Designing a minibinder against an OsmC family peroxiredoxin

The target is an OsmC family peroxiredoxin from Bacillaceae: MDIQWNQNGFHADLAFGRLDISSREEAGFRPYQLMIASIAVCSGTVLHNILEKKRIQLKDMIIQAKEERIPEEAGRIKSIHLHFILKGEHLKSDQIQKTLRMALRNCAMVRSVENSIDIKETFEIQSCFKLSSMRNR

The starting binder is: MDEELLKEEVKEFVKELRKRFPKMLPTERNVARMEKAAFGMFIDNDTPEEVADDLMMYMKYYAKDEDKDWFVERAREILEKVN

Computed backbone of the complex, before any changes:
Amino acid sequence: MDIQWNQNGFHADLAFGRLDISSREEAGFRPYQLMIASIAVCSGTVLHNILEKKRIQLKDMIIQAKEERIPEEAGRIKSIHLHFILKGEHLKSDQIQKTLRMALRNCAMVRSVENSIDIKETFEIQSCFKLSSMRNR
Amino acid sequence: MDEELLKEEVKEFVKELRKRFPKMLPTERNVARMEKAAFGMFIDNDTPEEVADDLMMYMKYYAKDEDKDWFVERAREILEKVN
């Protein structure tokens, strides 16, 4: 991977496309956001793969990532909270909790930062189907 | 589950892992990380087979398919002691 300097920051020409990186959000993606995104996507990918091996099909997954930084340490990322919003049929909370812990244990990006960034995970399951008669209360 | 006994059993199990895979855990820091990971595997999984699957994934650069039966047997023995 070659990363080239330009007037607005840096860019890399990757197989999928050009990646523009800059400290200015109007000129490219900020480095810390790419770090957070890579950790979240790695975690979600491993989770999805394990669920597929268990024959559990997700219809959708959203990952909300929130970071805490330490200004006194040059803005170092102290912690990242990953909140997984999962849609699918017959998703069981206990099974998802166990699988999510397994996913993070086996996520290369999480393991790469495990001694420096505190990674916390939570999830919620959203229903894909509701019978209108079941809503009377 | 007896978590204090599990900690003791995991420490012994990691010593066995170090003997079986001598290049995997070269330092005491590696041992401590493996102990934390293995403890979590026993907490998070219900069956010896699930613990063995977690170990196989975690140790994918060292463990081979023929190691899985041993992982299952050791996990079964530990789970029987702590439950």

All structures and binding outcomes here come from computation, and none has been measured.

The first design, A37I/D44F, is predicted to be severely damaging relative to the starting binder, which serves as the baseline. Both mutations lie in the binder's second helix. Ala37 only grazes the target's Arg105, whereas Asp44 rests against the target's Arg101 and forms salt bridges with both arginines. The variant cannot be placed reliably on the target. Phenylalanine has no charge to offer these arginines, a likely cost, though the bulkier isoleucine may contribute.

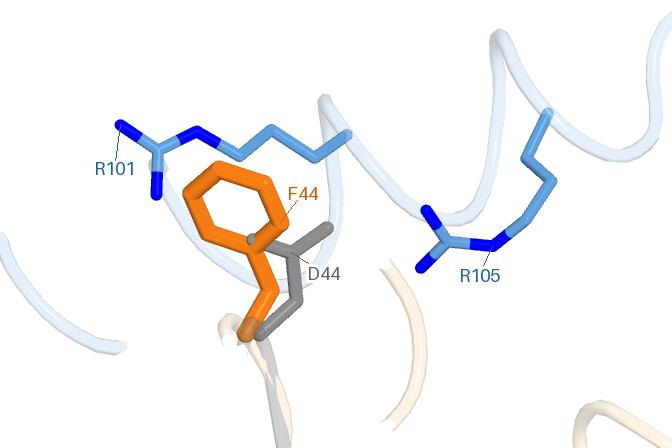
D44F laid onto the baseline's pose near target Arg101 and Arg105, with the old side chain gray, the new one orange and target residues blue. The close-ups each come from a single predicted structure, whose polar contacts are dashed; the text goes by what most predictions agree on, which may be fewer bonds.

D54S/M57E, in the binder's third helix, ranks worse than the baseline. Asp54 lies against the target's Met102, pairs with its Arg105 and hydrogen bonds to its Asn106, while Met57 leans on the target's Ile50 and Asn106. The variant's binding position is uncertain. Serine cannot form the salt bridge, and glutamate brings a charge to a partly hydrophobic patch, so either could explain the decline.

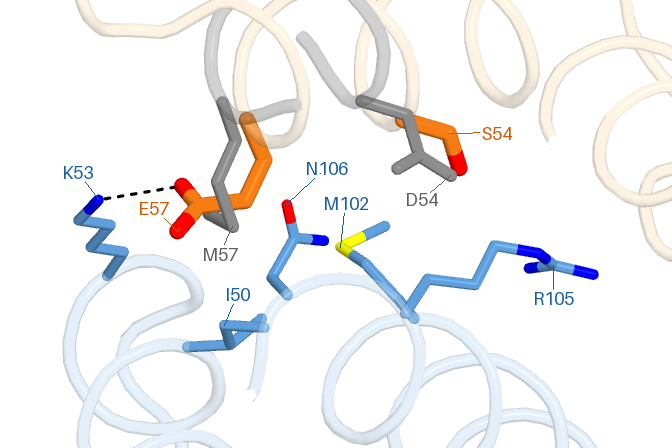
M57E and D54S with target Ile50, Lys53, Met102, Arg105 and Asn106.

With A37L/N45R, the binder is far less likely to bind, by the model. Ala37 sits at the margin of the target's Arg105, and Asn45, in the loop after the second helix, brushes the target's Lys98, Met102 and Arg105. No dependable complex emerges. An arginine at 45 may be repelled by those basic neighbors, and leucine may need more room than position 37 allows.

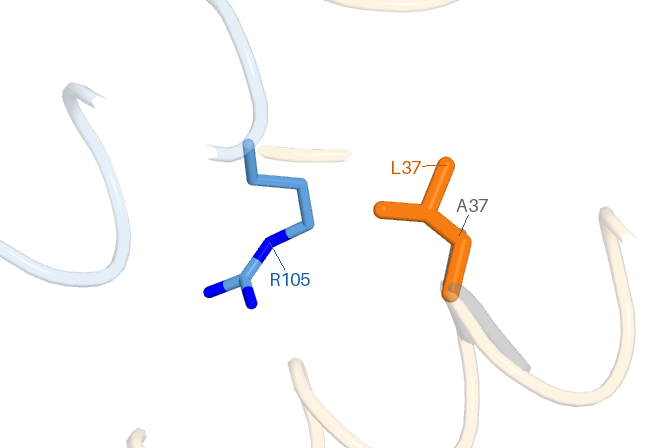
A37L laid onto the baseline's pose beside target Arg105.

D44E/Y58R ranks far below the baseline. The binder's Asp44 pairs with the target's Arg101 and Arg105. Tyr58, in the third helix, lies against the target's Arg105 and Arg111 and makes a backbone hydrogen bond with its Asn106. The model settles on no arrangement for the variant. Putting arginine beside two target arginines is probably unfavorable, and glutamate, although still acidic, changes the reach of position 44.

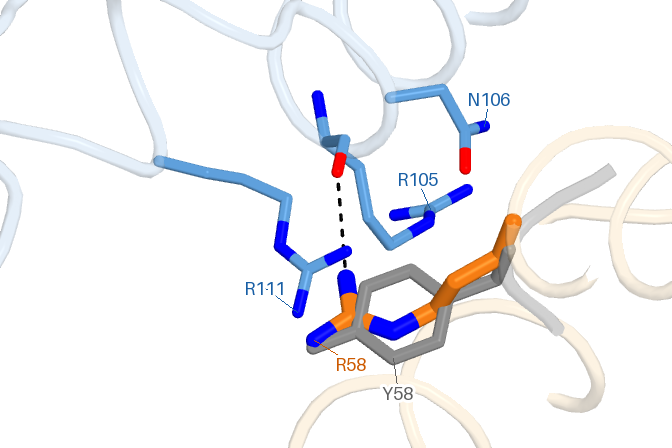
Y58R with target Arg105, Asn106 and Arg111.

R33N/N45W is predicted to be advantageous and becomes the baseline. In the second helix, Arg33 hardly meets the target's Glu114 and Asn115, but Asn33 sits against Glu114 and hydrogen bonds to it. In the loop, Trp45 turns a glancing contact into packing against the target's Lys98 and Met102. Its broad ring suits both methionine and the hydrocarbon stem of lysine.

Elsewhere, the binder's Arg29 now meets target Asn115, Met57 reaches Met102, and Asp44 gains a backbone hydrogen bond with Lys98, while the binder's Glu50 loses its salt bridge to that lysine. Both mutations add contacts, so neither can take sole credit.

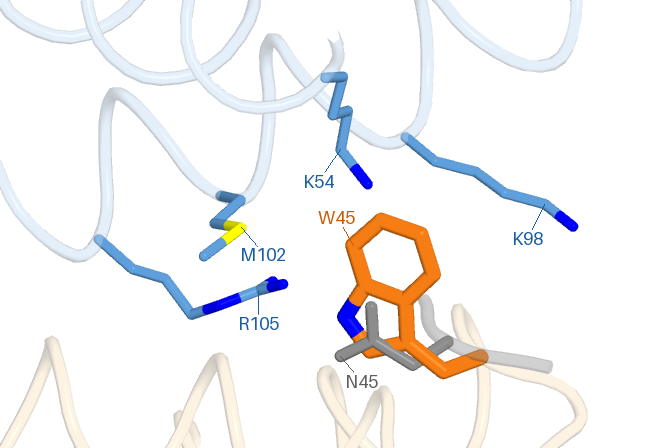
N45W with target Lys54, Lys98, Met102 and Arg105.

R29L/I43E, both in the second helix, ranks better and is carried forward. Leu29 rests on the target's Asn115 as Arg29 did, and position 43 has no lasting target contact as either isoleucine or glutamate. The contacts do not explain the gain. One possibility is that a more negative binder suits a site rich in lysine and arginine.

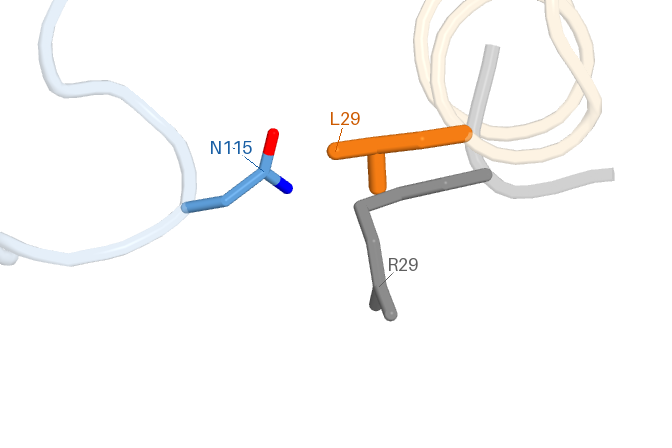
R29L beside target Asn115.

N33D/Y58F leaves the binder less likely to bind, by the model. In this baseline, Asn33 hydrogen bonds to the target's Glu114 and Asn115. Asp33 trades those bonds for a salt bridge with target Arg111, but its negative charge sits close to Glu114. Phe58 keeps the backbone hydrogen bond with target Asn106 and loses tyrosine's packing against Arg111. The binder's Leu29 also comes away from Asn115. The new salt bridge apparently cannot offset the repulsion and lost contacts.

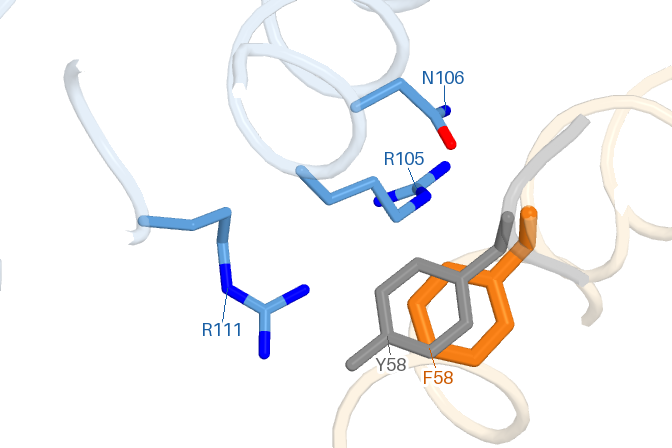
Y58F with target Arg105, Asn106 and Arg111.

D46E/D54E ranks better, giving a new baseline. In the loop, Asp46 forms a salt bridge with the target's Lys98, which Glu46 only skims. In the third helix, Glu54 preserves aspartate's contacts: packing on target Met102, a salt bridge with Arg105 and a hydrogen bond to Asn106. The binder's Met41 no longer lies firmly against Arg105. The longer acid may make the same contacts more comfortably at 54, but no new interaction accounts for the improvement.

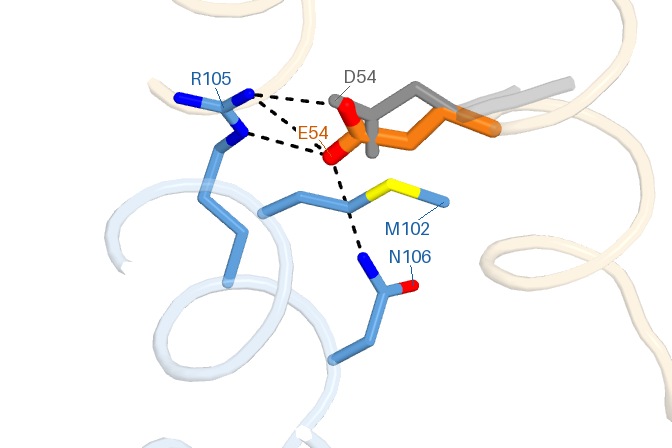
D54E with target Met102, Arg105 and Asn106.

The model predicts G40W/E46K to be very damaging. Position 40, in the second helix, only grazes the target's Arg105 as either glycine or tryptophan, and position 46 stays at the fringe of the target's Lys98. The binder's Tyr58 even gains packing on target Arg105 and a backbone hydrogen bond with Arg111. These contacts give no clear reason for the drop, though reversing a charge near Lys98 and adding a large ring that finds little to pack against are both plausible costs.

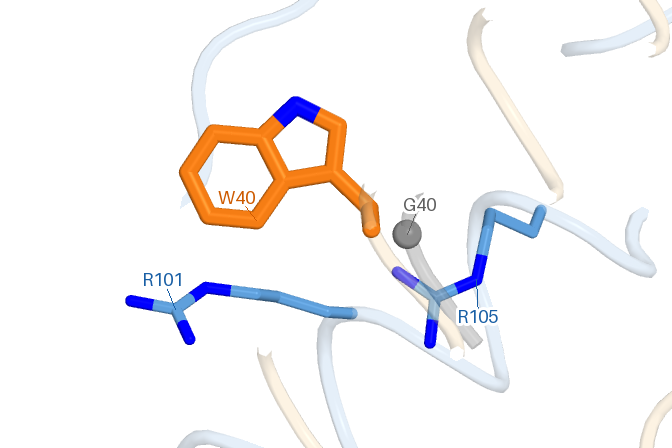
G40W with target Arg101 and Arg105.

D44E/E46K also ranks far worse. Glu44 still lies against the target's Lys98 and Arg101 and keeps the Arg101 salt bridge, but it lacks aspartate's bridge to Arg105 and backbone hydrogen bond with Lys98. Lys46 makes no sustained contact, while the binder's Tyr58 picks up packing on Arg105. This suggests that side-chain length matters at 44 as well as charge, although Lys46 may carry part of the penalty.

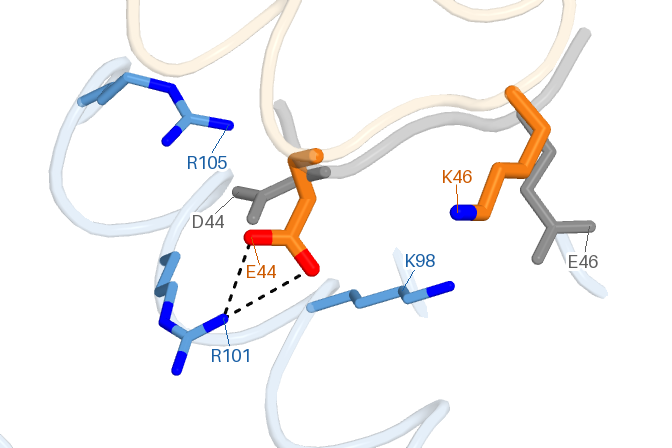
D44E and E46K with target Lys98, Arg101 and Arg105.

By the model, M41S/Y58S is much less likely to bind. Position 41, in the second helix, has only a faint contact with the target's Arg105 before and after. Ser58 retains the backbone hydrogen bond with target Asn106 and adds another bond to it, but gives up tyrosine's packing and hydrogen bond with Arg111. The binder's Trp45 gains contact with target Thr99. Losing two large side chains probably outweighs these additions, and Met41 may also support the binder's own fold.

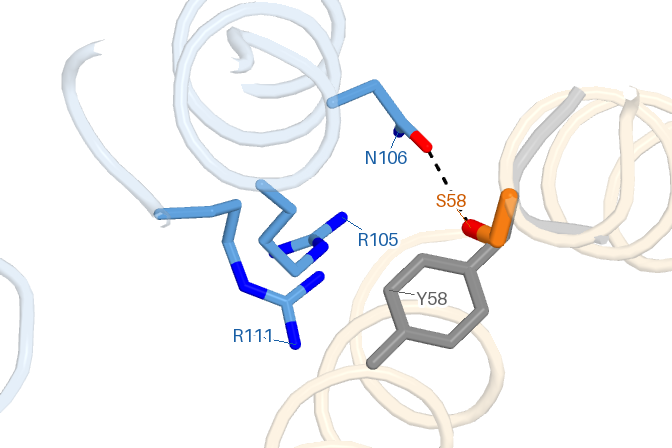
Y58S with target Arg105, Asn106 and Arg111.

L29I/M41Q is predicted to do heavy damage. The binder's Leu29 rests on target Asn115 and its Met41 scarcely reaches target Arg105, yet the variant has no reliable placement. Such modest contacts hardly explain the result. Isoleucine's branching near the backbone, or a polar glutamine in place of methionine, could disturb the second helix.

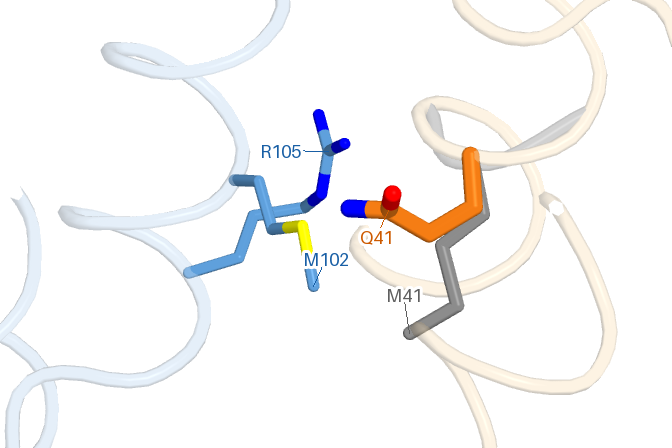
M41Q laid onto the baseline's pose near target Met102 and Arg105.

N30Q/F39Y ranks better and is adopted as the baseline. Both positions are in the binder's second helix, and neither touches the target consistently before or after. Any benefit is presumably indirect. Glutamine generally favors helices more than asparagine does, and tyrosine keeps the aromatic ring while adding a polar group.

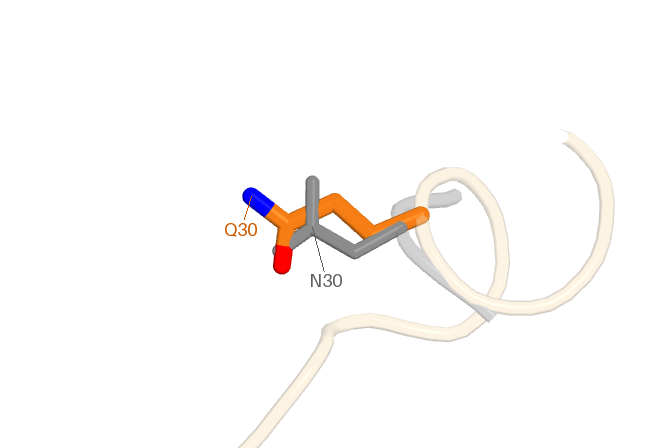
N30Q, with no target residue close enough to be drawn.

W45N/E46D, which restores two starting loop residues, is predicted to be damaging. Trp45 covers the target's Lys98 and Met102, whereas Asn45 merely brushes Met102. Asp46, like Glu46, stays at the edge of Lys98 and does not recover its earlier salt bridge. The binder's Asp44 also loses the backbone hydrogen bond with Lys98 that appeared when Trp45 came in. The ring thus seems to supply packing and help seat its neighbor.

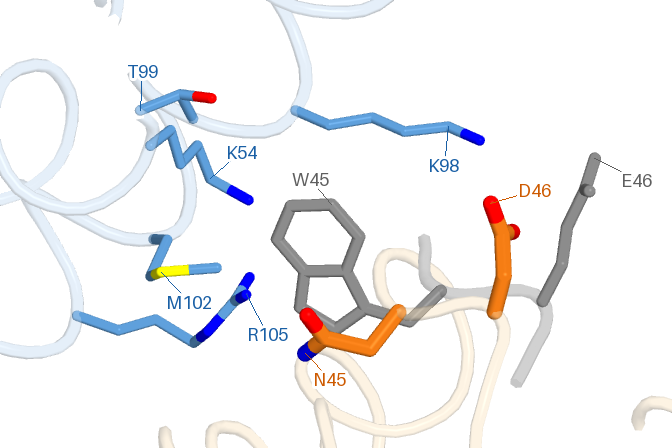
W45N and E46D with target Lys54, Lys98, Thr99, Met102 and Arg105.

For M41F/D44S, the ranking is far worse. The binder's Met41 is marginal to target Arg105, but Asp44 engages target Lys98, Arg101 and Arg105 together. The variant yields no trustworthy complex. Serine cannot replace the salt bridges to the arginines, and a rigid phenylalanine may fit poorly where flexible methionine sat.

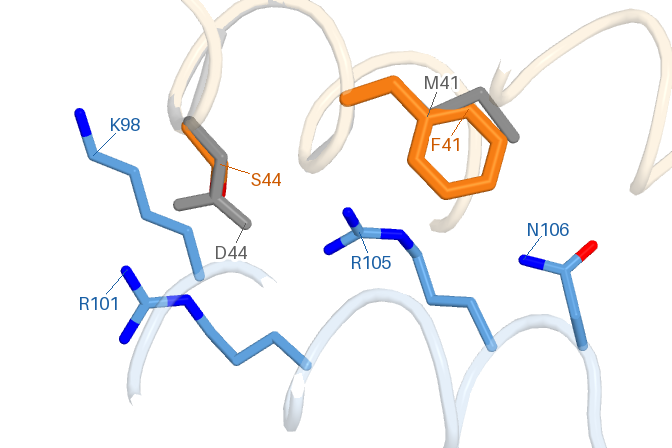
D44S and M41F laid onto the baseline's pose near target Lys98, Arg101, Arg105 and Asn106.

L29F/D44L is far less likely to bind, according to the model, which cannot position it with confidence. Phenylalanine enlarges the side chain that meets the target's Asn115. Leucine resembles aspartate in shape but has no charge to pair with the target's Arg101 and Arg105. Losing those salt bridges is the more evident explanation, though the two mutations are not separated.

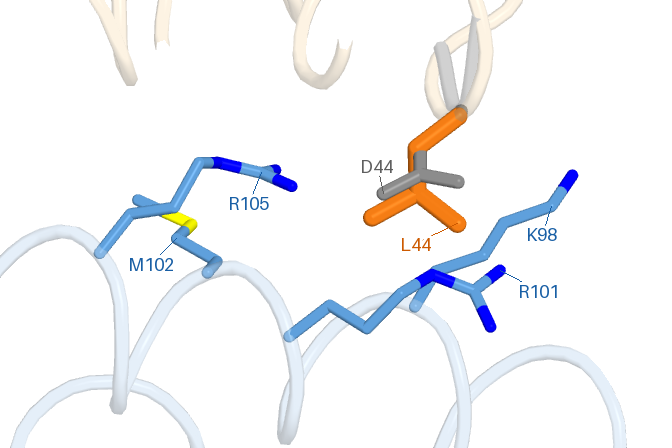
D44L laid onto the baseline's pose near target Lys98, Arg101, Met102 and Arg105.

The best design carries R29L/N30Q/R33N/F39Y/I43E/N45W/D46E/D54E. It ranks far better than the starting binder, and its interface is predicted with confidence.

Its sequence is: MDEELLKEEVKEFVKELRKRFPKMLPTELQVANMEKAAYGMFEDWETPEEVADELMMYMKYYAKDEDKDWFVERAREILEKVN

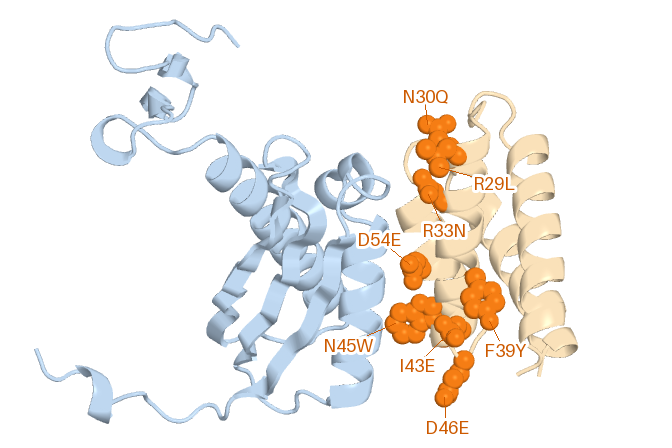
The final complex, with the target pale blue, the binder pale orange and side chains that differ from the start as orange spheres.

Against this target, the predictions favor acidic side chains facing its arginines, flanked by large side chains that pack. Because mutations came in pairs, each positional preference is an inference. The clearest is for aspartate at binder position 44, bridging target Arg101 and Arg105, since every design that replaces it ranks far worse, even with glutamate. Position 54 appears to need an acid for Arg105 and Asn106, with glutamate in the best design.

Around these, the model favors the binder's Trp45 over target Lys98 and Met102, Met57 against Ile50 and Asn106, and Tyr58 against Arg111. At the target's Glu114 and Asn115, it favors a neutral hydrogen-bonding residue at binder position 33, with leucine at 29. The predictions argue against positive charge at binder positions 45, 46 and 58, an acid at 33 or 57, extra bulk at 37 or 40, and replacing Met41, however little it touches the target.